Fitting a helical minibinder to a SPOR domain

The site on this SPOR domain-containing protein, from a termite gut metagenome, mixes oily and charged chemistry at close quarters. Leucines and aromatic rings from its helices, a strand and a loop lie among lysines and glutamates, so a binder has to cover nonpolar surface without stranding a charge. Every structure and outcome described here comes from computational prediction, and none from an experiment.

The target sequence: MLGTRHTGDEVKILKISGYRVQLYAGNNSREAHNYVTTLASKVKELFPDTEVYTFFTPPRWICQAGDFSTIEEAEAMLHQLKSFLLLKDMFIVKEQINVRL

The starting binder, 94 residues long: DNEEDEYERRARFRERRKEYEQLIKDKEEQIDELEEQQKNVNGDISRRIRPLIRQARRLLRIAKGSKDEEVIEEKLFMILFLLMSIMILFIQAN

Predicted starting complex, target first:
């Protein structure tokens, strides 16, 4: 258990390159912030095993779903979300993802 | 210069308008589908879903009639969240 690495040893979470599904990218407004917050809450309720992330990357509020190590997994989630959400501008992004060991 | 800027603004607005019209059509189709599906669930769940569908249709009419992008976007998000609430009710019916 002892090592010189900082990630993955004590927290049991790895940050690796992977994929997420971007659900929404709004502007820098209170409305966009409210939209991503509500969207994240609803997606989590519909898909409780999927992590949902909201964050601000100026000038946009961003909502993303999942931590997928393969593009095939991300494509499956994207297809599922499109059938449920009818959000037109969803797409797969490359991100540093959180993998729980 | 002013003509170039105005042309680009009108072109971007026209393109965004097409996107909103498609989203409105997609939401209308989803509302129709969910309204058909709720007829097949028990009456307690159906009674909870029907007012949400009515509200979603009311918001859809507002979005269809609006020339304000902010109003259209607001109503489309409200419709989305109502549809997600309906889907949650369907899951709970199982």
């Amino acid at each position: 258990m002892l090592g010189t690495r900082h990630t993955g040893d004590e927290v049991k979470i790895l940050k690796i390159s992977g994929y997420r599904v971007q659900l929404y990218a709004g502007n820098n407004s209170r409305e966009a912030h409210n939209y991503v917050t509500t969207l994240a809450s609803k997606v989590k309720e519909l898909f409780p095993d999927t992590e949902v992330y909201t964050f601000f990357t100026p000038p946009r509020w961003i909502c993303q779903a999942g931590d997928f190590s393969t593009i095939e997994e991300a494509e499956a989630m994207l297809h599922q979300l499109k059938s449920f959400l009818l959000l037109k501008d969803m797409f797969i992004v490359k991100e540093q993802i959180n993998v729980r060991l | 210069d002013n003509e170039e800027d105005e042309y680009e603004r009108r072109a971007r607005f026209r393109e965004r308008r097409k996107e909103y019209e498609q989203l409105i059509k997609d939401k209308e189709e989803q509302i129709d589908e969910l309204e058909e599906q709720q007829k097949n669930v028990n009456g307690d769940i159906s009674r909870r879903i029907r007012p949400l569908i009515r509200q979603a249709r009311r918001l859809l009419r507002i979005a269809k009639g609006s020339k304000d992008e902010e109003v259209i976007e607001e109503k489309l998000f409200m419709i989305l969240f109502l549809l997600m609430s309906i889907m949650i009710l369907f899951i709970q019916a199982n």

The binder lays its third helix across the target's Tyr35, Leu39, Lys42 and Leu46, while its first helix meets the target's stretch from Phe84 to Lys88. All edits are in the binder, and each mutant is compared with the parent sequence, meaning the best design so far.

The combination of Leu23→Met, Glu73→Gln, Phe77→Met and Leu80→Met sharply reduces predicted affinity. In the parent, Leu23 rests on the target's Lys88, Glu73 grazes its Tyr24, Phe77 lies against its Tyr24 and Tyr35, and Leu80 against its Leu85 and Leu87. Three shaped hydrophobic side chains become flexible methionines, which may fit less snugly, but the mutant has no reliable placement in which to check that.

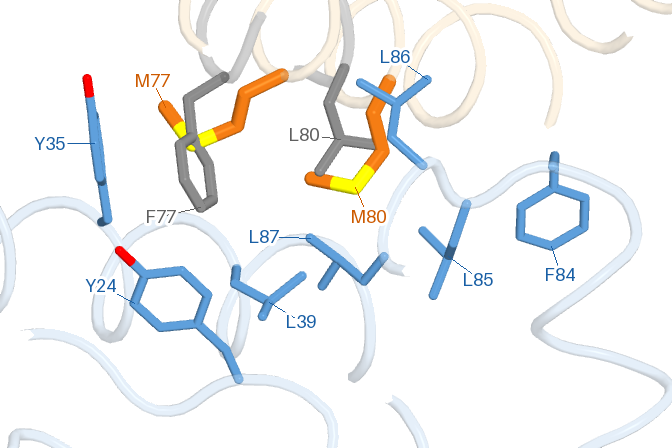
Leu80→Met and Phe77→Met near the target's Tyr24, Tyr35, Leu85 and Leu87, with old side chains gray, new ones orange and target residues blue. Only one of the repeated predictions is pictured each time, with dashes for its possible hydrogen bonds; a bond that most other predictions lack is treated as absent in the text.

For Glu73→Asp with Glu74→Leu, the computed verdict is a heavy loss. These third-helix glutamates only brush the target's Tyr24 and Tyr35, respectively. The mutant cannot be docked with confidence, and such light contacts do not explain so large a drop.

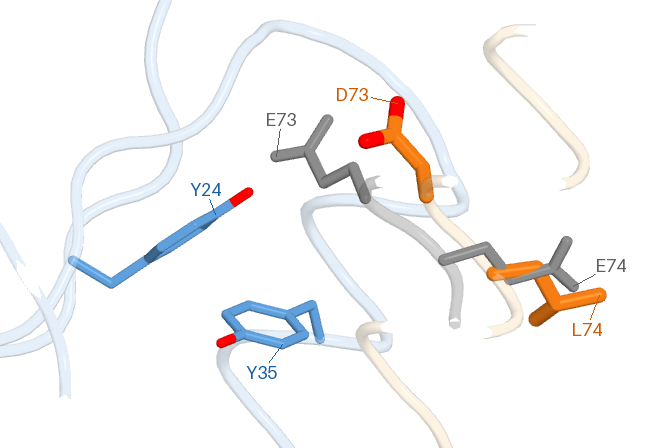
Glu74→Leu and Glu73→Asp beside the target's Tyr24 and Tyr35.

Glu73→Ala with Leu80→Met is expected to impair binding, though less severely. Alanine removes the acid near the target's Tyr24, and methionine replaces the branched side chain against its Leu85 and Leu87. The new arrangement is uncertain, and either edit could be responsible.

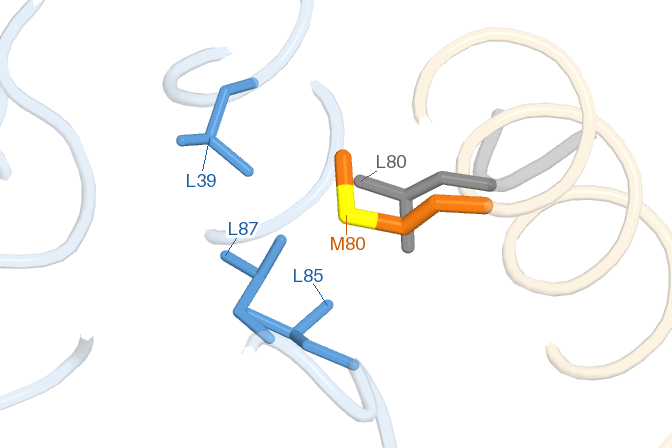
Leu80→Met with the target's Leu39, Leu85 and Leu87.

Within the binder, Glu73→Lys and Leu80→Val greatly decrease modelled affinity, and again no dependable complex emerges. Valine is shorter than leucine and less comfortable in a helix, so it may fall short of the target's Leu85 and Leu87. The charge reversal at 73 is an equally possible cause.

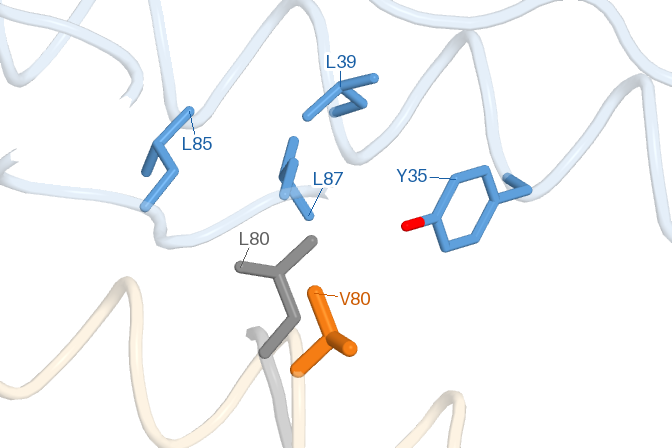
Leu80→Val with the target's Tyr35, Leu39, Leu85 and Leu87.

The Phe77→Leu and Ile88→Ala substitutions strongly reduce predicted affinity. One takes the ring away from the target's two tyrosines, and the other trims the side chain covering its Glu45 and Leu46. Less buried surface at both ends of the contact is a reasonable guess, since the mutant's position is unresolved.

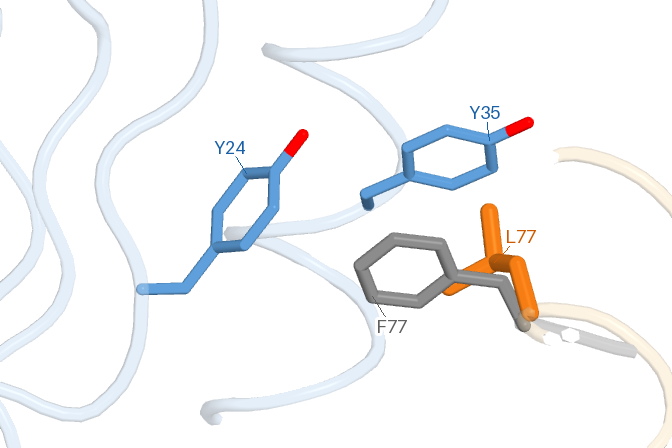
Phe77→Leu, overlaid on the parent's pose, beside the target's Tyr24 and Tyr35.

With Phe81→His and Ser85→Leu, the prediction is a large loss. The parent's Phe81 sits on the target's Tyr35, Thr38 and Leu39, and its Ser85 hydrogen-bonds to the target's Lys42. No trustworthy pose remains, but the chemistry looks inverted, with a polar ring on a largely nonpolar patch and a hydrocarbon beside a charge.

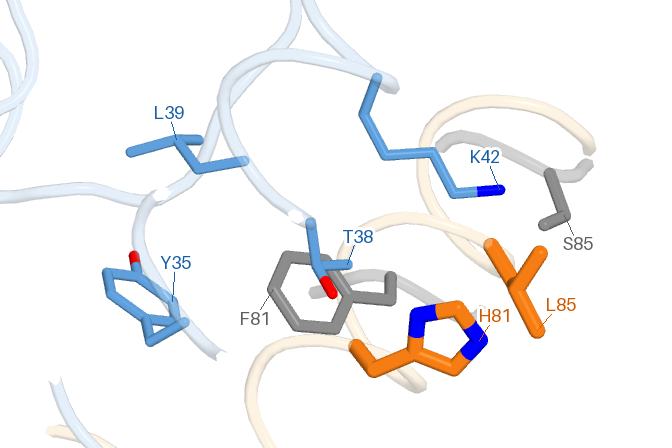
Phe81→His and Ser85→Leu among the target's Tyr35, Thr38, Leu39 and Lys42.

Gln30→Met with Glu74→Gln improves predicted binding. In the first helix, Gln30 hydrogen-bonded to the backbone of the target's Phe84 and touched its Leu86. Methionine gives up the bond and lies against both residues, while the binder's Leu23 picks up the target's Leu87. Gln74 skims the target's Tyr35 just as the glutamate did. Added nonpolar contact is a plausible reason, although the lost charge at 74 may also matter. This mutant becomes the parent sequence.

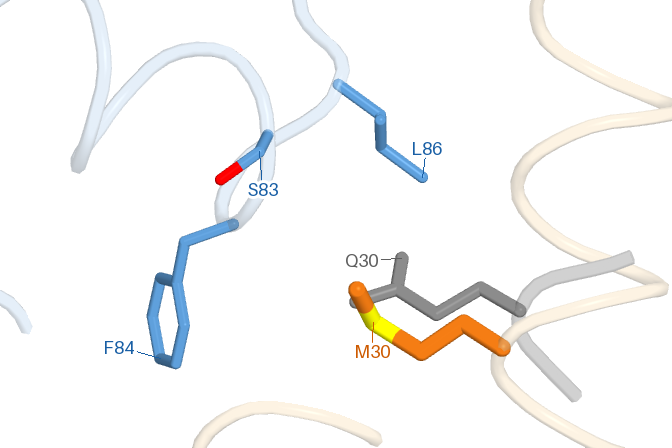
Gln30→Met beside the target's Ser83, Phe84 and Leu86.

Together, Asp26→Phe, Met30→Phe, Leu80→Phe and Ile88→Asn greatly decrease computed affinity and leave the docking in doubt. The first three positions face the target between Phe84 and Leu87, with Asp26 now resting on its Leu86, and three new rings may crowd that stretch. Asparagine also puts a polar amide where isoleucine covered the target's Leu46.

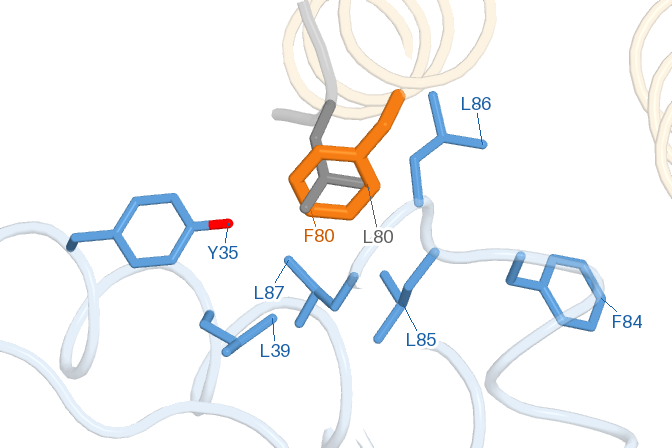
Leu80→Phe with the target's Tyr35, Leu39 and Phe84 through Leu87.

The Glu35→Asp and Phe77→Arg pair markedly reduces predicted affinity. The binder's Glu35, in the first helix, has no stable contact with the target, whereas Phe77 nestles against the target's Tyr24, Tyr35 and Leu87. Losing the ring could cost packing, and aspartate could weaken its helix. With no credible complex, the two cannot be told apart.

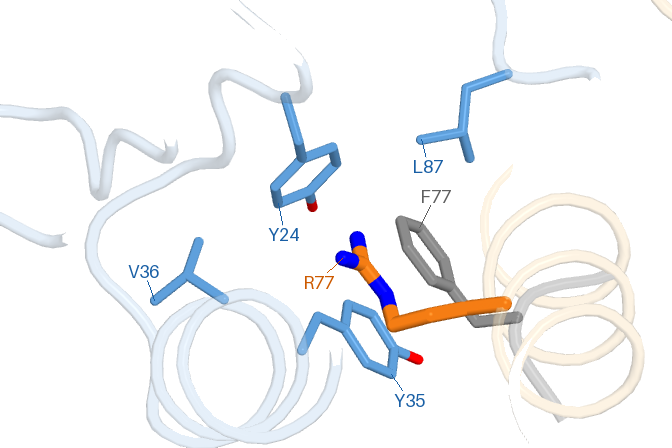
Phe77→Arg, overlaid on the parent's pose, near the target's Tyr24, Tyr35, Val36 and Leu87.

The computed verdict on Asp26→Leu, Met30→Phe, Glu73→Trp and Leu80→Met is a steep loss. The edits add bulk at the target's Leu86 and Tyr24 and change the side chain on its Leu85 and Leu87. The binder finds no convincing placement, so extra hydrophobic bulk does not seem to be enough here.

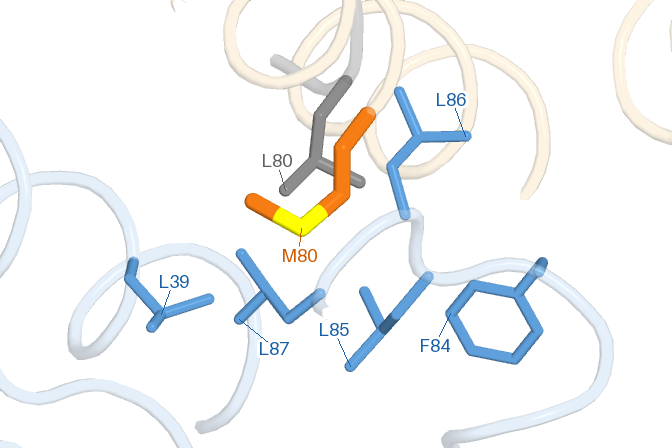
Leu80→Met with the target's Leu39 and Phe84 through Leu87.

Ser85→Asp with Ile91→Lys is predicted to improve binding. The serine's hydrogen bond to the target's Lys42 becomes a salt bridge. Farther along the third helix, Ile91 hardly reached the target's Leu46, but lysine donates hydrogen bonds to the backbone of its Glu45 and Leu46. Carbonyls near the end of a helix are natural partners for an ammonium group, so either edit could be contributing. Both pass into the parent sequence.

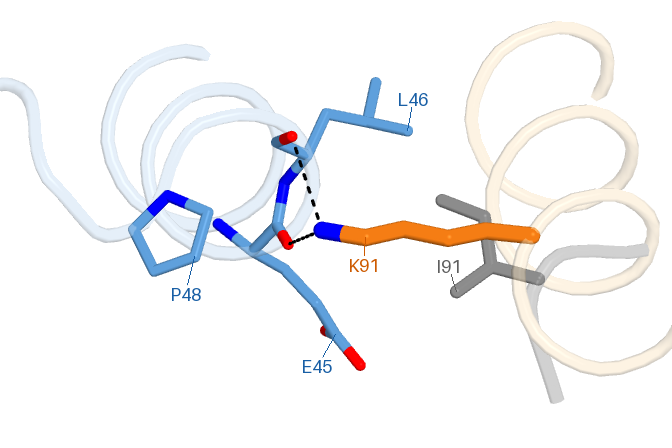
Ile91→Lys beside the target's Glu45, Leu46 and Pro48.

Phe77→Arg, Ile79→Ala, Phe81→Leu and Gln92→Arg together increase modelled affinity. Arg77 keeps contact with the target's Tyr24 and Tyr35, lets go of its Leu87 and forms a salt bridge with its Glu31. That suits arginine, whose flat guanidinium can lie against rings while pairing with an acid. Arg92 bridges to the target's Glu45, where glutamine had no steady partner. Leu81 holds the target's Tyr35, Thr38 and Lys42 but loses Leu39, and position 79 stays out of the interface.

Elsewhere, the binder's Ile88 gains packing on the target's Lys42 and Lys91 on its Leu46, while backbone hydrogen bonds from Lys27 to the target's Leu85 and from Lys91 to its Glu45 disappear. The two salt bridges are the likeliest source of the gain. Since Arg77 fared badly alongside Glu35→Asp in the earlier parent, its value may depend on its surroundings. All four edits are carried forward.

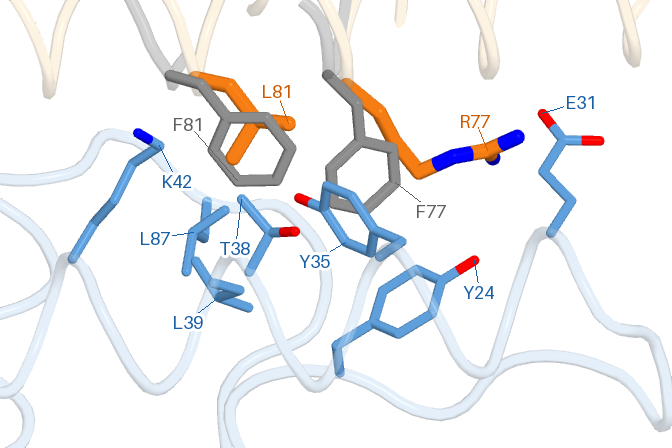
Phe81→Leu and Phe77→Arg among the target's Tyr24, Glu31, Tyr35, Thr38, Leu39 and Lys42.

The set of Lys27→His, Met30→Lys, Leu81→Phe and Met87→Gln is essentially neutral for predicted affinity. His27 touches the target's Leu86 but lacks the lysine's bond to its backbone, while Lys30 keeps contact with Leu86 and bonds to the backbone of the target's Ser83. Phe81 recovers the target's Leu39, and Gln87 loosens the hold on its Phe84. Gains and losses may cancel, and the parent stands.

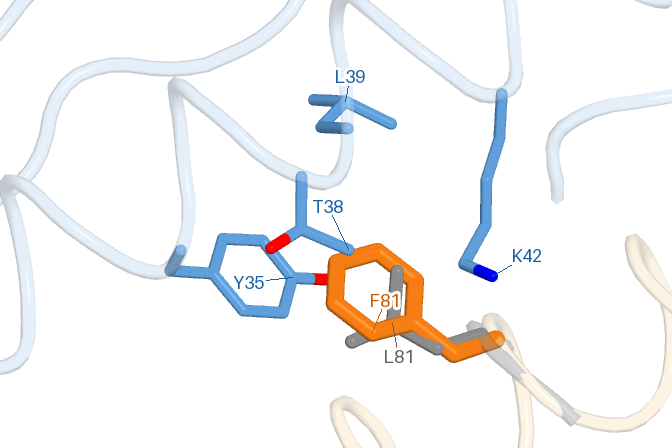
Leu81→Phe against the target's Tyr35, Thr38, Leu39 and Lys42.

For Gln38→Arg with Gln55→Lys, the computed verdict is neutral. These positions, in the binder's first and second helices, make no lasting contact with the target before or after, so the added charges presumably have nothing to pair with. Neither is kept.

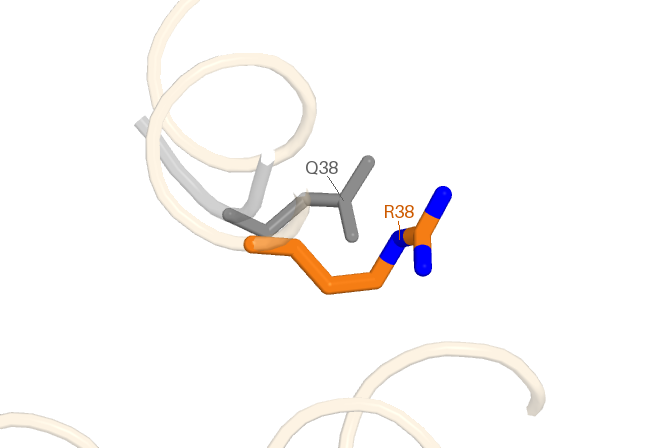
Gln38→Arg, with no target residue near enough to draw.

Glu29→Lys with Leu52→Asn hardly moves predicted binding. Both sites, again in the first and second helices, lie away from the interface. The binder's Met87 gains a contact with the target's Leu46, to no evident benefit, and the parent is retained.

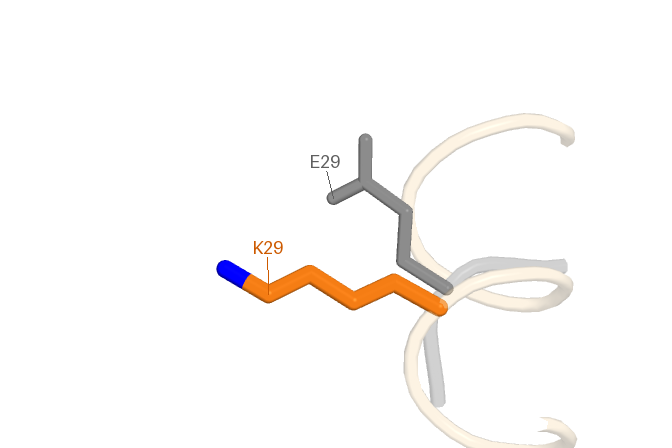
Glu29→Lys, with no target residue within drawing range.

Within the binder, Glu19→Asp, Lys27→Ala, Met30→His and Leu80→Arg decrease expected affinity. Position 19 just grazes the target's Lys88 either way. Ala27 still touches the target's Leu86 but cannot bond to its backbone, and His30 trades Leu86 for the target's Phe84 and a backbone bond to its Ser83. Arg80 keeps leucine's contacts and adds hydrogen bonds to the target's Tyr35 and the backbone of its Leu85 and Leu86. Those bonds may not repay the cost of burying a charge among leucines, though the other edits could share the blame. The parent is unchanged.

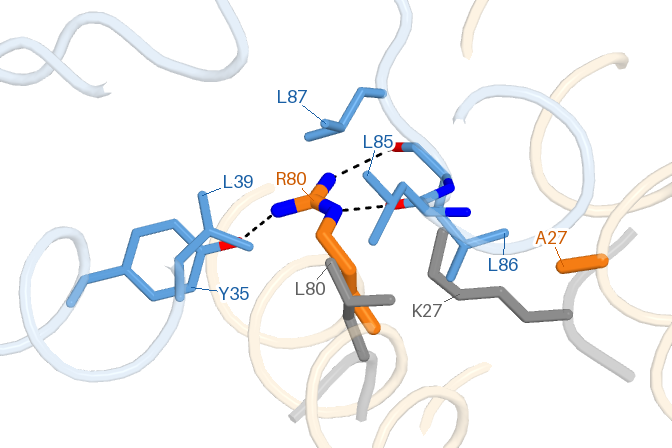
Leu80→Arg and Lys27→Ala near the target's Tyr35, Leu39, Leu85, Leu86 and Leu87.

The best design overall carries Gln30→Met, Glu74→Gln, Phe77→Arg, Ile79→Ala, Phe81→Leu, Ser85→Asp, Ile91→Lys and Gln92→Arg. Its interface is modelled with confidence, and it is predicted to bind far better than the starting binder.

Its sequence: DNEEDEYERRARFRERRKEYEQLIKDKEEMIDELEEQQKNVNGDISRRIRPLIRQARRLLRIAKGSKDEEVIEQKLRMALLLLMDIMILFKRAN

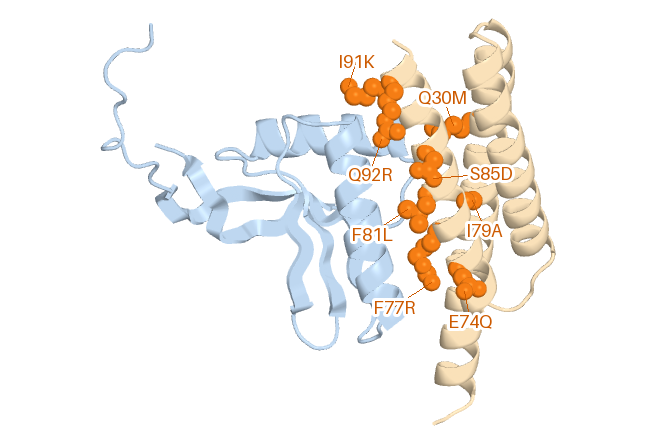
The final complex, target pale blue and binder pale orange, with side chains that differ from the start as orange spheres.

For this target, the predictions favor a nonpolar center with matched charges around it. The binder's Leu80, Met84, Met87 and Ile88, with leucine or phenylalanine at 81, cover the target's Tyr35, Leu39, Leu46, Phe84, Leu85 and Leu87. Met84, never edited, reaches deep into this patch. On the first helix, Met30 lies on the target's Leu86, Lys27 bonds to that residue's backbone, and Leu23 rests on the target's Lys88. Around the edge, the favored design pairs Arg77 with the target's Glu31, Asp85 with its Lys42, Arg92 with its Glu45 and Glu73 with its Lys88, and sets Lys91 against its Leu46.

The predictions argue against replacing Leu80, Glu73 or Ile88, or piling rings against the target's leucine-rich loop. Every mutant that did so fared worse, although none of those edits was made alone. Adding positive charge away from the interface brings no predicted benefit.